# Mutations in a minibinder against mycobacterial 8-amino-7-oxononanoate synthase

The starting design was a 63-residue, four-helix minibinder modelled against 8-amino-7-oxononanoate synthase from Mycobacterium, an enzyme of biotin synthesis. All structures and binding effects were predicted rather than measured, and they may be mistaken.

Target sequence: MNTTRGPDVIVPAAPRQRATGRPALVEHLRRLRENATLFASLAREAGIDARDSDANTIPCIVGSSITALRLSDALLRRGIYADPVLFPAVAEDQARLRFFVTSCHSFEQIRMMVNALAEELELLNGVRRALDLEPAGDEAGGLIHQPGADV

Starting design: MSLYERIIRRFKRYLRANPGEAPTVDTMVRMIAKRDPELAIVFRRFFERNPEQARAVDEYFRQ

A model of the two together, with the target as the first chain:
Amino acid sequence: MNTTRGPDVIVPAAPRQRATGRPALVEHLRRLRENATLFASLAREAGIDARDSDANTIPCIVGSSITALRLSDALLRRGIYADPVLFPAVAEDQARLRFFVTSCHSFEQIRMMVNALAEELELLNGVRRALDLEPAGDEAGGLIHQPGADV
Amino acid sequence: MSLYERIIRRFKRYLRANPGEAPTVDTMVRMIAKRDPELAIVFRRFFERNPEQARAVDEYFRQ
Repeated sequence: MNTTRGPDVIVPAAPRQRATGRPALVEHLRRLRENATLFASLAREAGIDARDSDANTIPCIVGSSITALRLSDALLRRGIYADPVLFPAVAEDQARLRFFVTSCHSFEQIRMMVNALAEELELLNGVRRALDLEPAGDEAGGLIHQPGADV
Repeated sequence: MSLYERIIRRFKRYLRANPGEAPTVDTMVRMIAKRDPELAIVFRRFFERNPEQARAVDEYFRQ
């Protein structure tokens, strides 16, 4: 039971002459910005349209709404949260994922996040190319099968 | 045309043929579930987490 760690230590009364925490906050913000820049740089190197950071998120344009949705779900299964934005909130070819990058992320965690994004996006795009002929009609009733109708 | 654009077109046709059906994201997701239940689950999760985007879809279909 972890209840006895209760007061996160009674910090001795701070000396009157200085406030604490200010350098830690500056370092936190520097690391946050550094990590966001690293994420966007690695994503762009992988051919992903990473846009400028907006507040705490880095938007990555991934194409269609279904691609964004499936990609978000695939990444979540790998422990990576990314928030999709779909039509009609954005244009259908501008669907995107917003990634949250924190000051606590390590360099390797950021690299792993980008590699996972690139891998899953390639898998989704590869499946589309393998089907490559994208069936002409949702109503493919004329194509799907009337045994003997053709002959 | 993207898969989502085809879903939207099909849903518009469905609503014209079924004027008693509510023109909402919930109705659309139920239509998707008939053909692709796994995709419907993903959509349902998304719209539950993103009610503002669900409202945007609802408004789009009401015109």

The binder lay across a target helix bearing I66, L69, R70 and D73, and across the strand and loop running from D83 to E92. Binder helix 1 met target I66, F87 and E92, helix 3 rested against the target helix, and helix 4 followed target P84 to A89. Each design below was built on the running best, initially the starting design, and compared with it.

## Y4I/F46I

Once Y4I/F46I was in the sequence, predicted affinity was much lower. Binder Y4 had packed against target S65, I66, F87 and E92, and binder F46 against L69, P84 and L86. The variant could not be placed reliably on the target. Isoleucines may be too small to replace these rings, but the loss could not be assigned to either mutation alone.

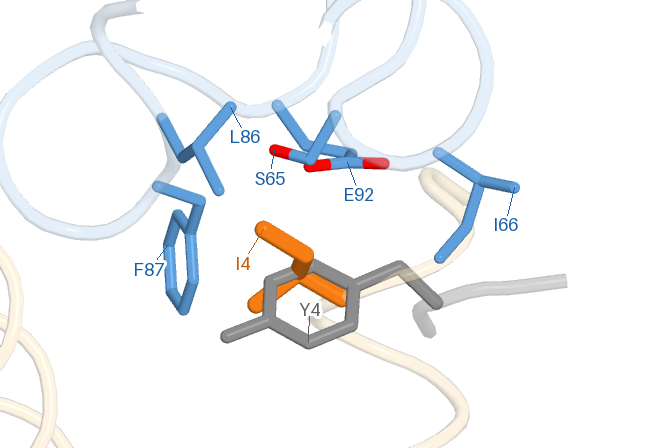
Y4I laid onto the earlier pose, with the old side chain gray, the new one orange, and target S65, I66, L86, F87 and E92 blue. In every panel, a dashed line is a polar contact in that particular model; the text goes by what most predictions agree on, which may be fewer bonds.

## R6H

When R6H was introduced into the running best, modelled binding was weakened. Binder R6, in helix 1, had no persistent target contact, whereas histidine touched target L143. The contacts did not explain the decline.

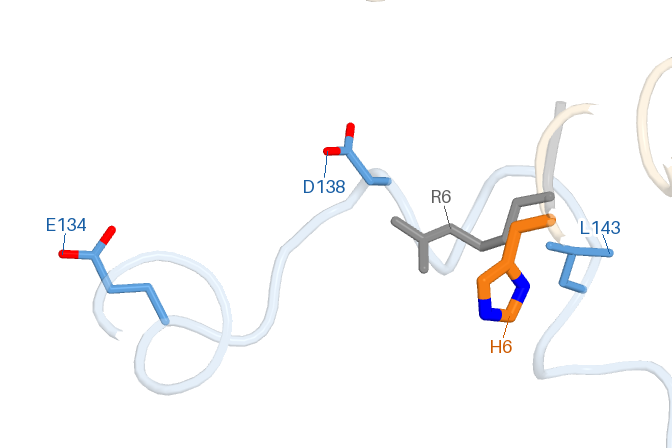
R6H with target E134, D138 and L143.

## S2H

S2H was predicted to impair binding. Binder S2, just ahead of helix 1, had hydrogen-bonded to target E92. Histidine lay against target S64 instead, the binder shifted, and binder Q53 lost contact with target V85. A small hydroxyl probably suited the E92 carboxylate better than a ring did.

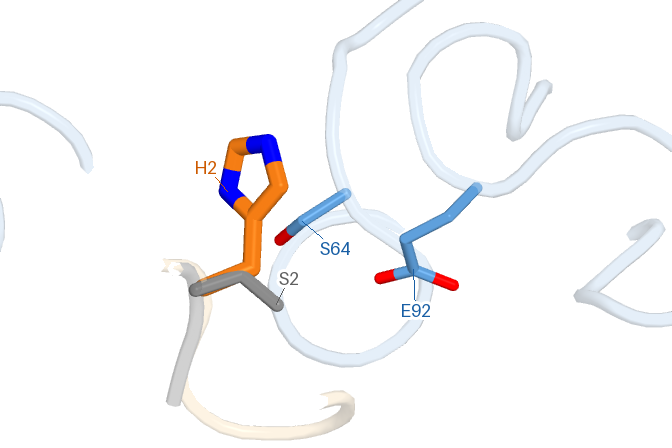
S2H with target S64 and E92.

## R6V/Q53L

Relative to the running best, R6V/Q53L was predicted to bind far worse, and no dependable pose emerged. Binder R6 had lacked a steady partner, but Q53, in helix 4, had hydrogen-bonded to the backbone of target P84 and L86. Leucine cannot make those bonds, so Q53L was the likelier cause, although the mutations were not separated.

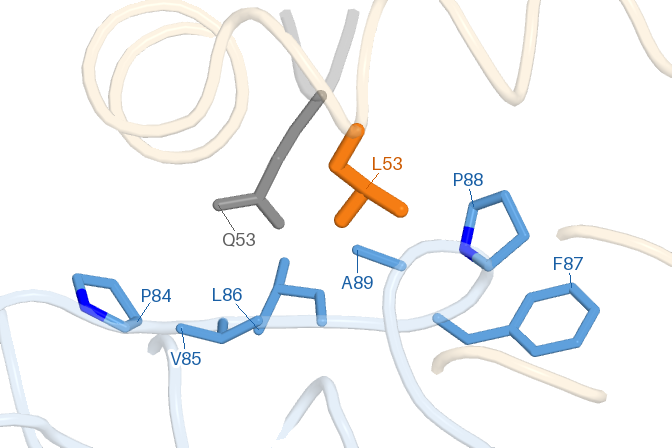
Q53L laid onto the earlier pose, beside target P84 through A89.

## D36W

In the model, D36W rendered the binder much less sticky toward the target. Binder D36, in the loop before helix 3, had formed a salt bridge with target R70, and the variant had no well-defined placement. Exchanging a compact negative charge for a bulky neutral ring plausibly cost both attraction and fit.

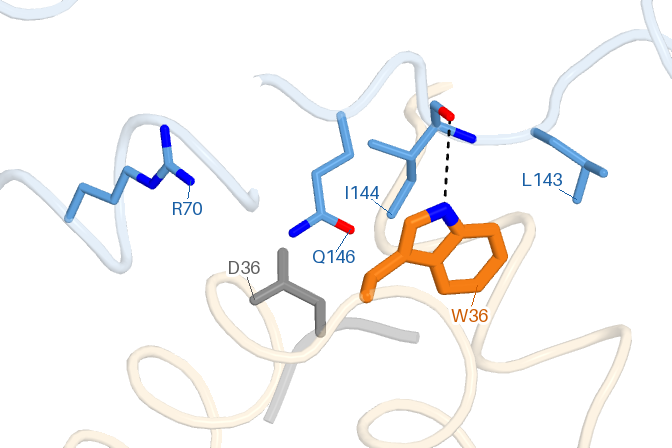
D36W with target R70, L143, I144 and Q146.

## Y4F

Computed binding after Y4F deteriorated. Phenylalanine kept the tyrosine's contacts with target S65, I66, F87 and E92, and lacked only its hydroxyl. That group may have suited the polar S65 and E92, although no hydrogen bond from it was seen.

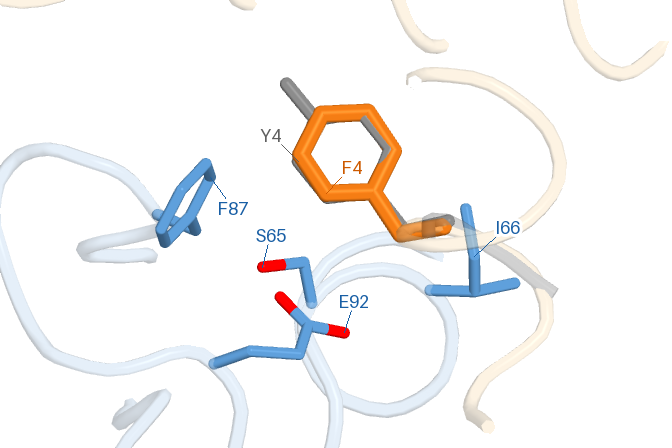
Y4F with target S65, I66, F87 and E92, the old binder laid onto the new pose.

## L3E

With L3E in the sequence, expected affinity was much higher, and this design became the running best. At the start of binder helix 1, both leucine and glutamate rested on target I66, so packing did not explain the gain. A plausible reason was attraction between the new negative charge and nearby target R70. Glutamate also tends to stabilize the first turn of a helix.

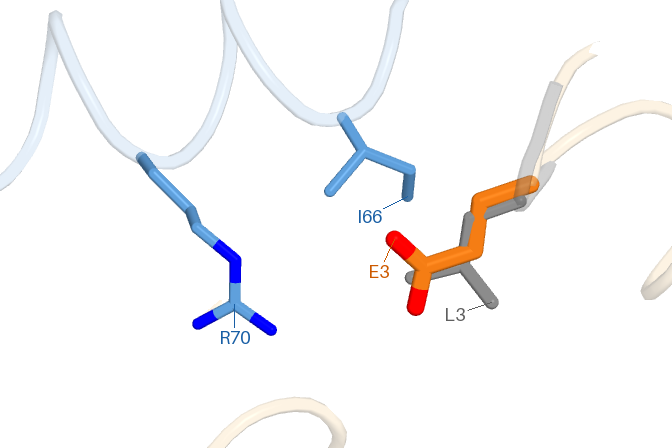
L3E with target I66 and R70.

## E5L

Introducing E5L into the running best left predicted binding essentially unchanged, and the mutation was not kept. Binder E5, in helix 1, had touched target E92. Leucine also reached target F87, and the binder moved. Neither the added hydrophobic contact nor the removal of an acid beside E92 gave a net benefit.

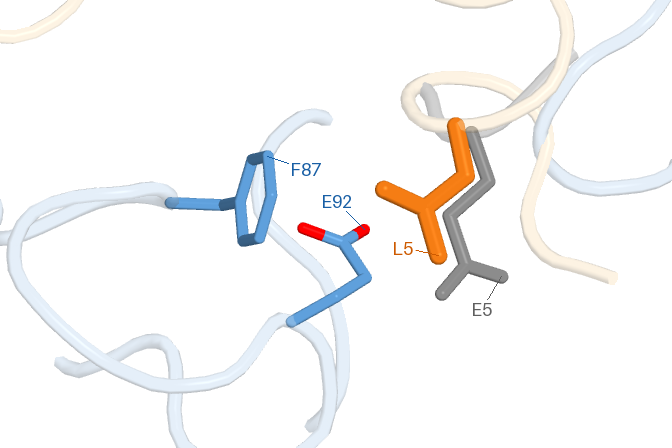
E5L with target F87 and E92, the old binder laid onto the new pose.

## E3W

E3W was predicted to impair binding severely. Tryptophan still lay on target I66, but the binder repositioned, bringing its L39 against target R70. Leucine and tryptophan both fared far worse than glutamate here, which suggested that charge mattered more than hydrophobic surface.

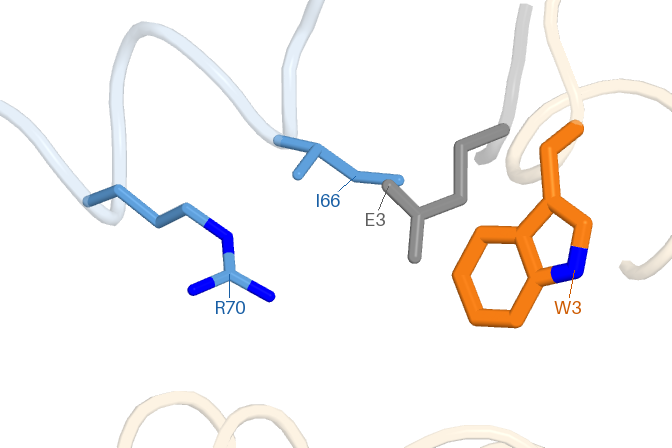
E3W with target I66 and R70.

## V57M

Compared with the running best, V57M was expected to bind better, and it was carried forward with L3E. Valine, in binder helix 4, had only grazed target F87 and P88, whereas methionine packed against both. Its longer, flexible side chain apparently closed a gap to this hydrophobic loop.

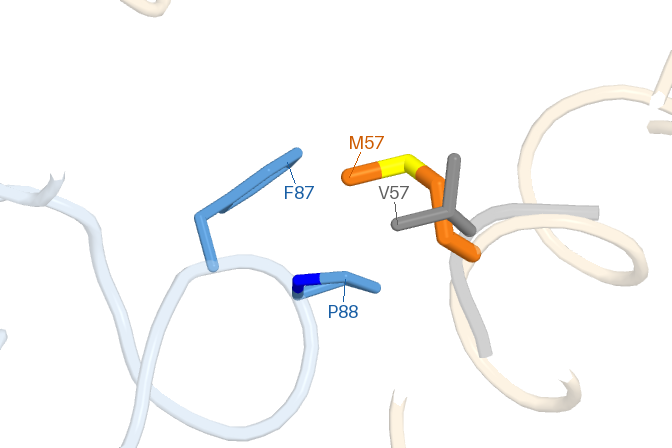
V57M with target F87 and P88.

## N50L/Q53R

N50L/Q53R made the modelled binder far less sticky. Binder N50, in the loop before helix 4, had brushed target D83 and P84, and leucine made no lasting contact. Arginine at 53 gained a salt bridge to target D83 and kept the P84 backbone bond, but lost the L86 bond and approached the positive charge of target R98. The binder shifted, and its M57 left target F87. These costs probably outweighed the salt bridge, though neither mutation was tested alone.

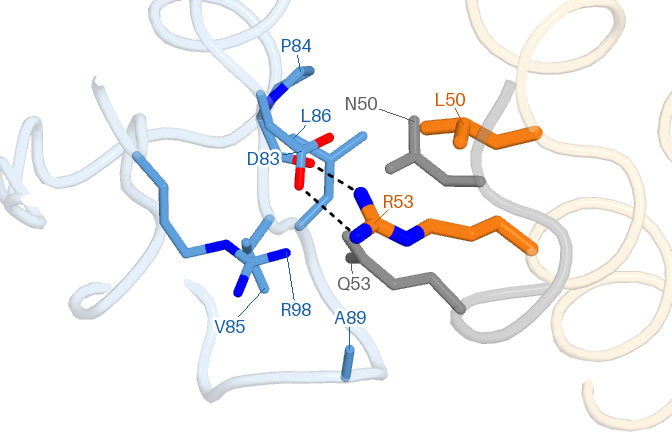
N50L/Q53R with target D83, P84, V85, L86, A89 and R98.

## E5L with M57 present

After E5L, now on the L3E/V57M background, predicted binding remained comparable. Leucine again added target F87 to the existing E92 contact, this time without moving the binder. The extra contact appeared to matter little, and E5 stayed.

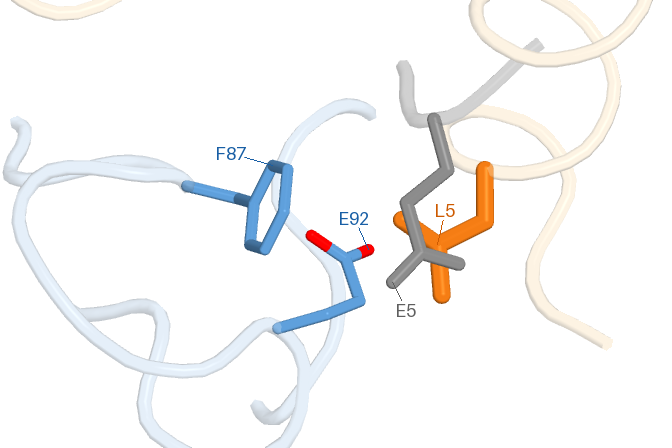
E5L with target F87 and E92.

## F46L

Once F46L was in place, computed affinity was lower. Leucine, in binder helix 3, touched the same target residues as phenylalanine: L69, P84 and L86. The binder settled differently, however, with its I7 on target I66 and its R45 on target L76. The smaller side chain probably filled this hydrophobic patch less well, consistent with the Y4I/F46I result.

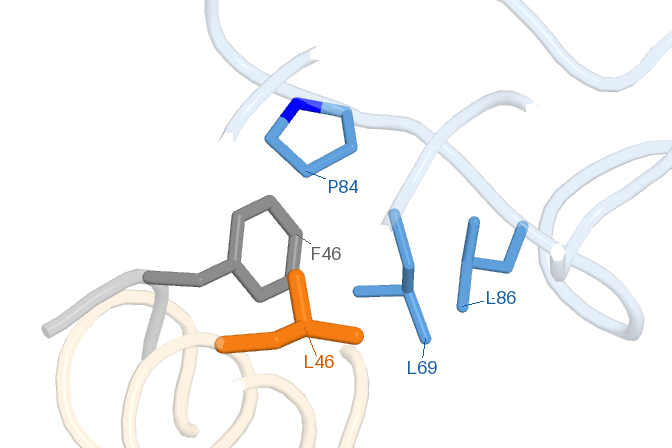
F46L with target L69, P84 and L86.

## V42L/N50H

When V42L/N50H was introduced, modelled binding improved, and both mutations joined the running best. In binder helix 3, L42 kept valine's contacts with target L69 and D73 and added R70. Binder H50 hydrogen-bonded to target D83, which asparagine had scarcely reached. Either change could have contributed.

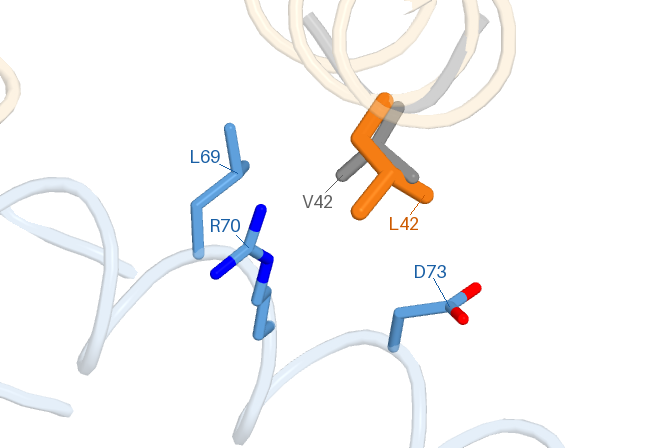
V42L with target L69, R70 and D73.

## I7F

I7F was predicted to make no appreciable difference and was not retained. Isoleucine, in binder helix 1, had lightly touched target I66, while phenylalanine met target G141. In the altered pose, binder Y60 gained contact with target P88 and binder I8 lost target F87, changes that may have offset each other.

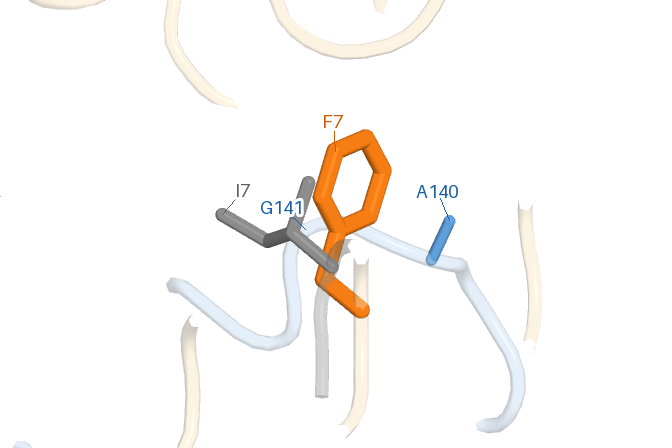
I7F with target A140 and G141, the old binder laid onto the new pose.

## H50S

Relative to the running best, H50S was expected to bind about equally, so H50 stayed. Serine gave up the hydrogen bond to target D83 and made only marginal contact there. The bond thus seemed dispensable, pointing indirectly to V42L as the main source of the V42L/N50H gain.

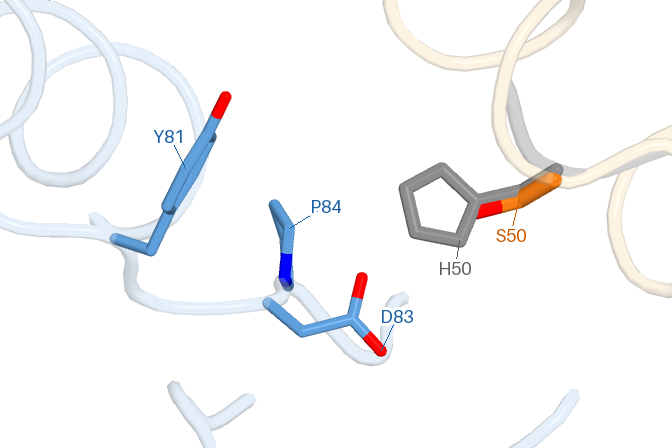
H50S with target Y81, D83 and P84.

## E5Q/M31F

E5Q/M31F left the modelled binder no more or less sticky, and neither mutation was kept. Glutamine touched target E92 as glutamate had, and position 31, in binder helix 2, had no stable target contact with either side chain. The result agreed with the tolerance already seen at position 5.

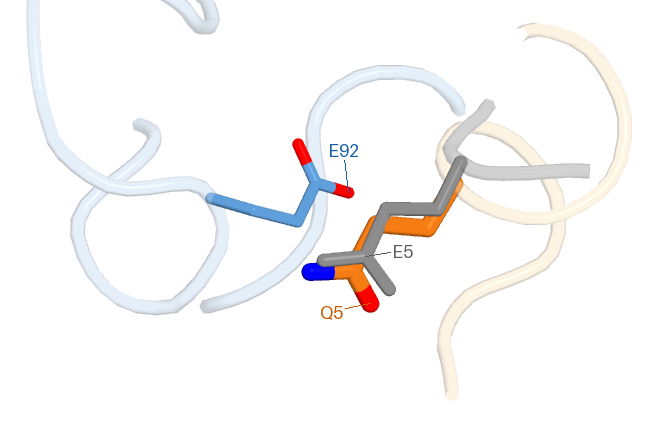
E5Q with target E92.

## F43K

Predicted binding after F43K deteriorated sharply. Phenylalanine, in binder helix 3, had covered target I66 and L69. Lysine kept only L69, and binder I8 lost target F87. The likely cause was a charged group replacing a ring on a hydrophobic surface.

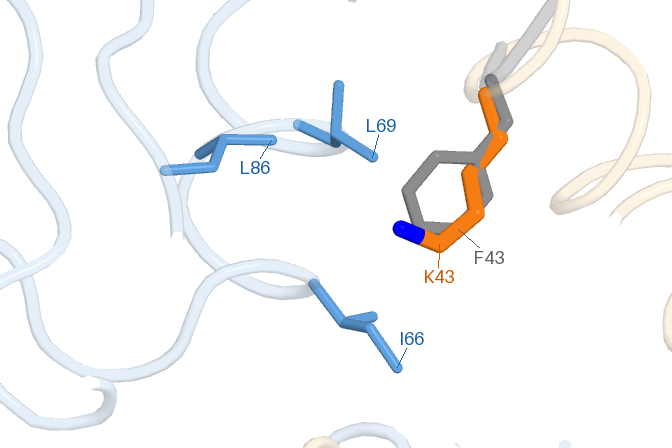
F43K with target I66, L69 and L86.

## Q53W

With Q53W in the sequence, computed affinity was much lower. Tryptophan retained contact with target A89 but lost the backbone hydrogen bonds to P84 and L86. Elsewhere, binder E3 lost a salt bridge with target R70, and binder M57 and Y60 both left target F87. This single mutation supported the inference that the glutamine amide anchored helix 4.

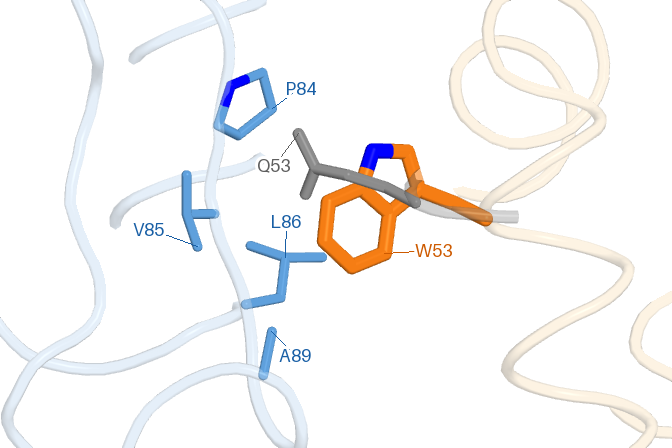
Q53W with target P84, V85, L86 and A89.

## L3E/V42L/N50H/V57M

The best design overall carried L3E/V42L/N50H/V57M. It was predicted to bind far better than the starting design, and its interface was modelled with confidence.

Final design: MSEYERIIRRFKRYLRANPGEAPTVDTMVRMIAKRDPELAILFRRFFERHPEQARAMDEYFRQ

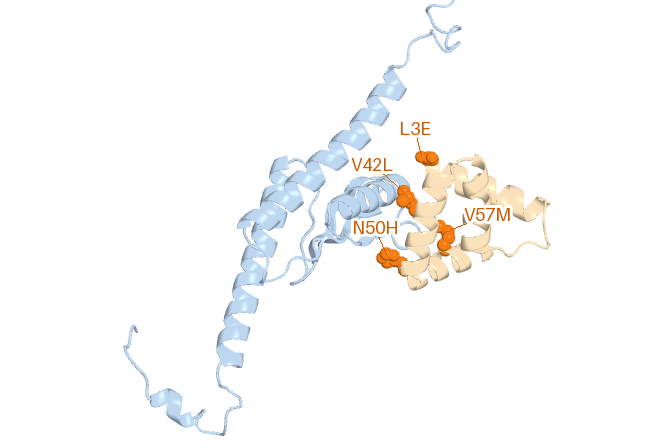
The final complex, with the target pale blue, the binder pale orange, and side chains that differ from the start as orange spheres.

## What the target favored in a binder

The predictions favored hydrophobic packing on target I66, L69, L86, F87 and P88. Binder Y4, F43 and F46 supplied aromatic rings, with tyrosine preferred to phenylalanine at position 4. Longer nonpolar side chains helped where they reached more of the target, as with M57 and probably L42.

Specific polar contacts surrounded this packing. The models favored glutamine at binder position 53 for the backbone of target P84 and L86, serine at 2 for target E92, and acids at 3 and 36, which both formed salt bridges with target R70 in the final design. Binder positions 5, 7 and 31 tolerated the changes tried, and 50 accepted serine.

The predictions argued against shrinking the aromatic side chains, placing a positive charge at 43, putting bulky rings at 2, 3 or 36, or replacing Q53. They also favored keeping R6, for reasons the contacts did not reveal.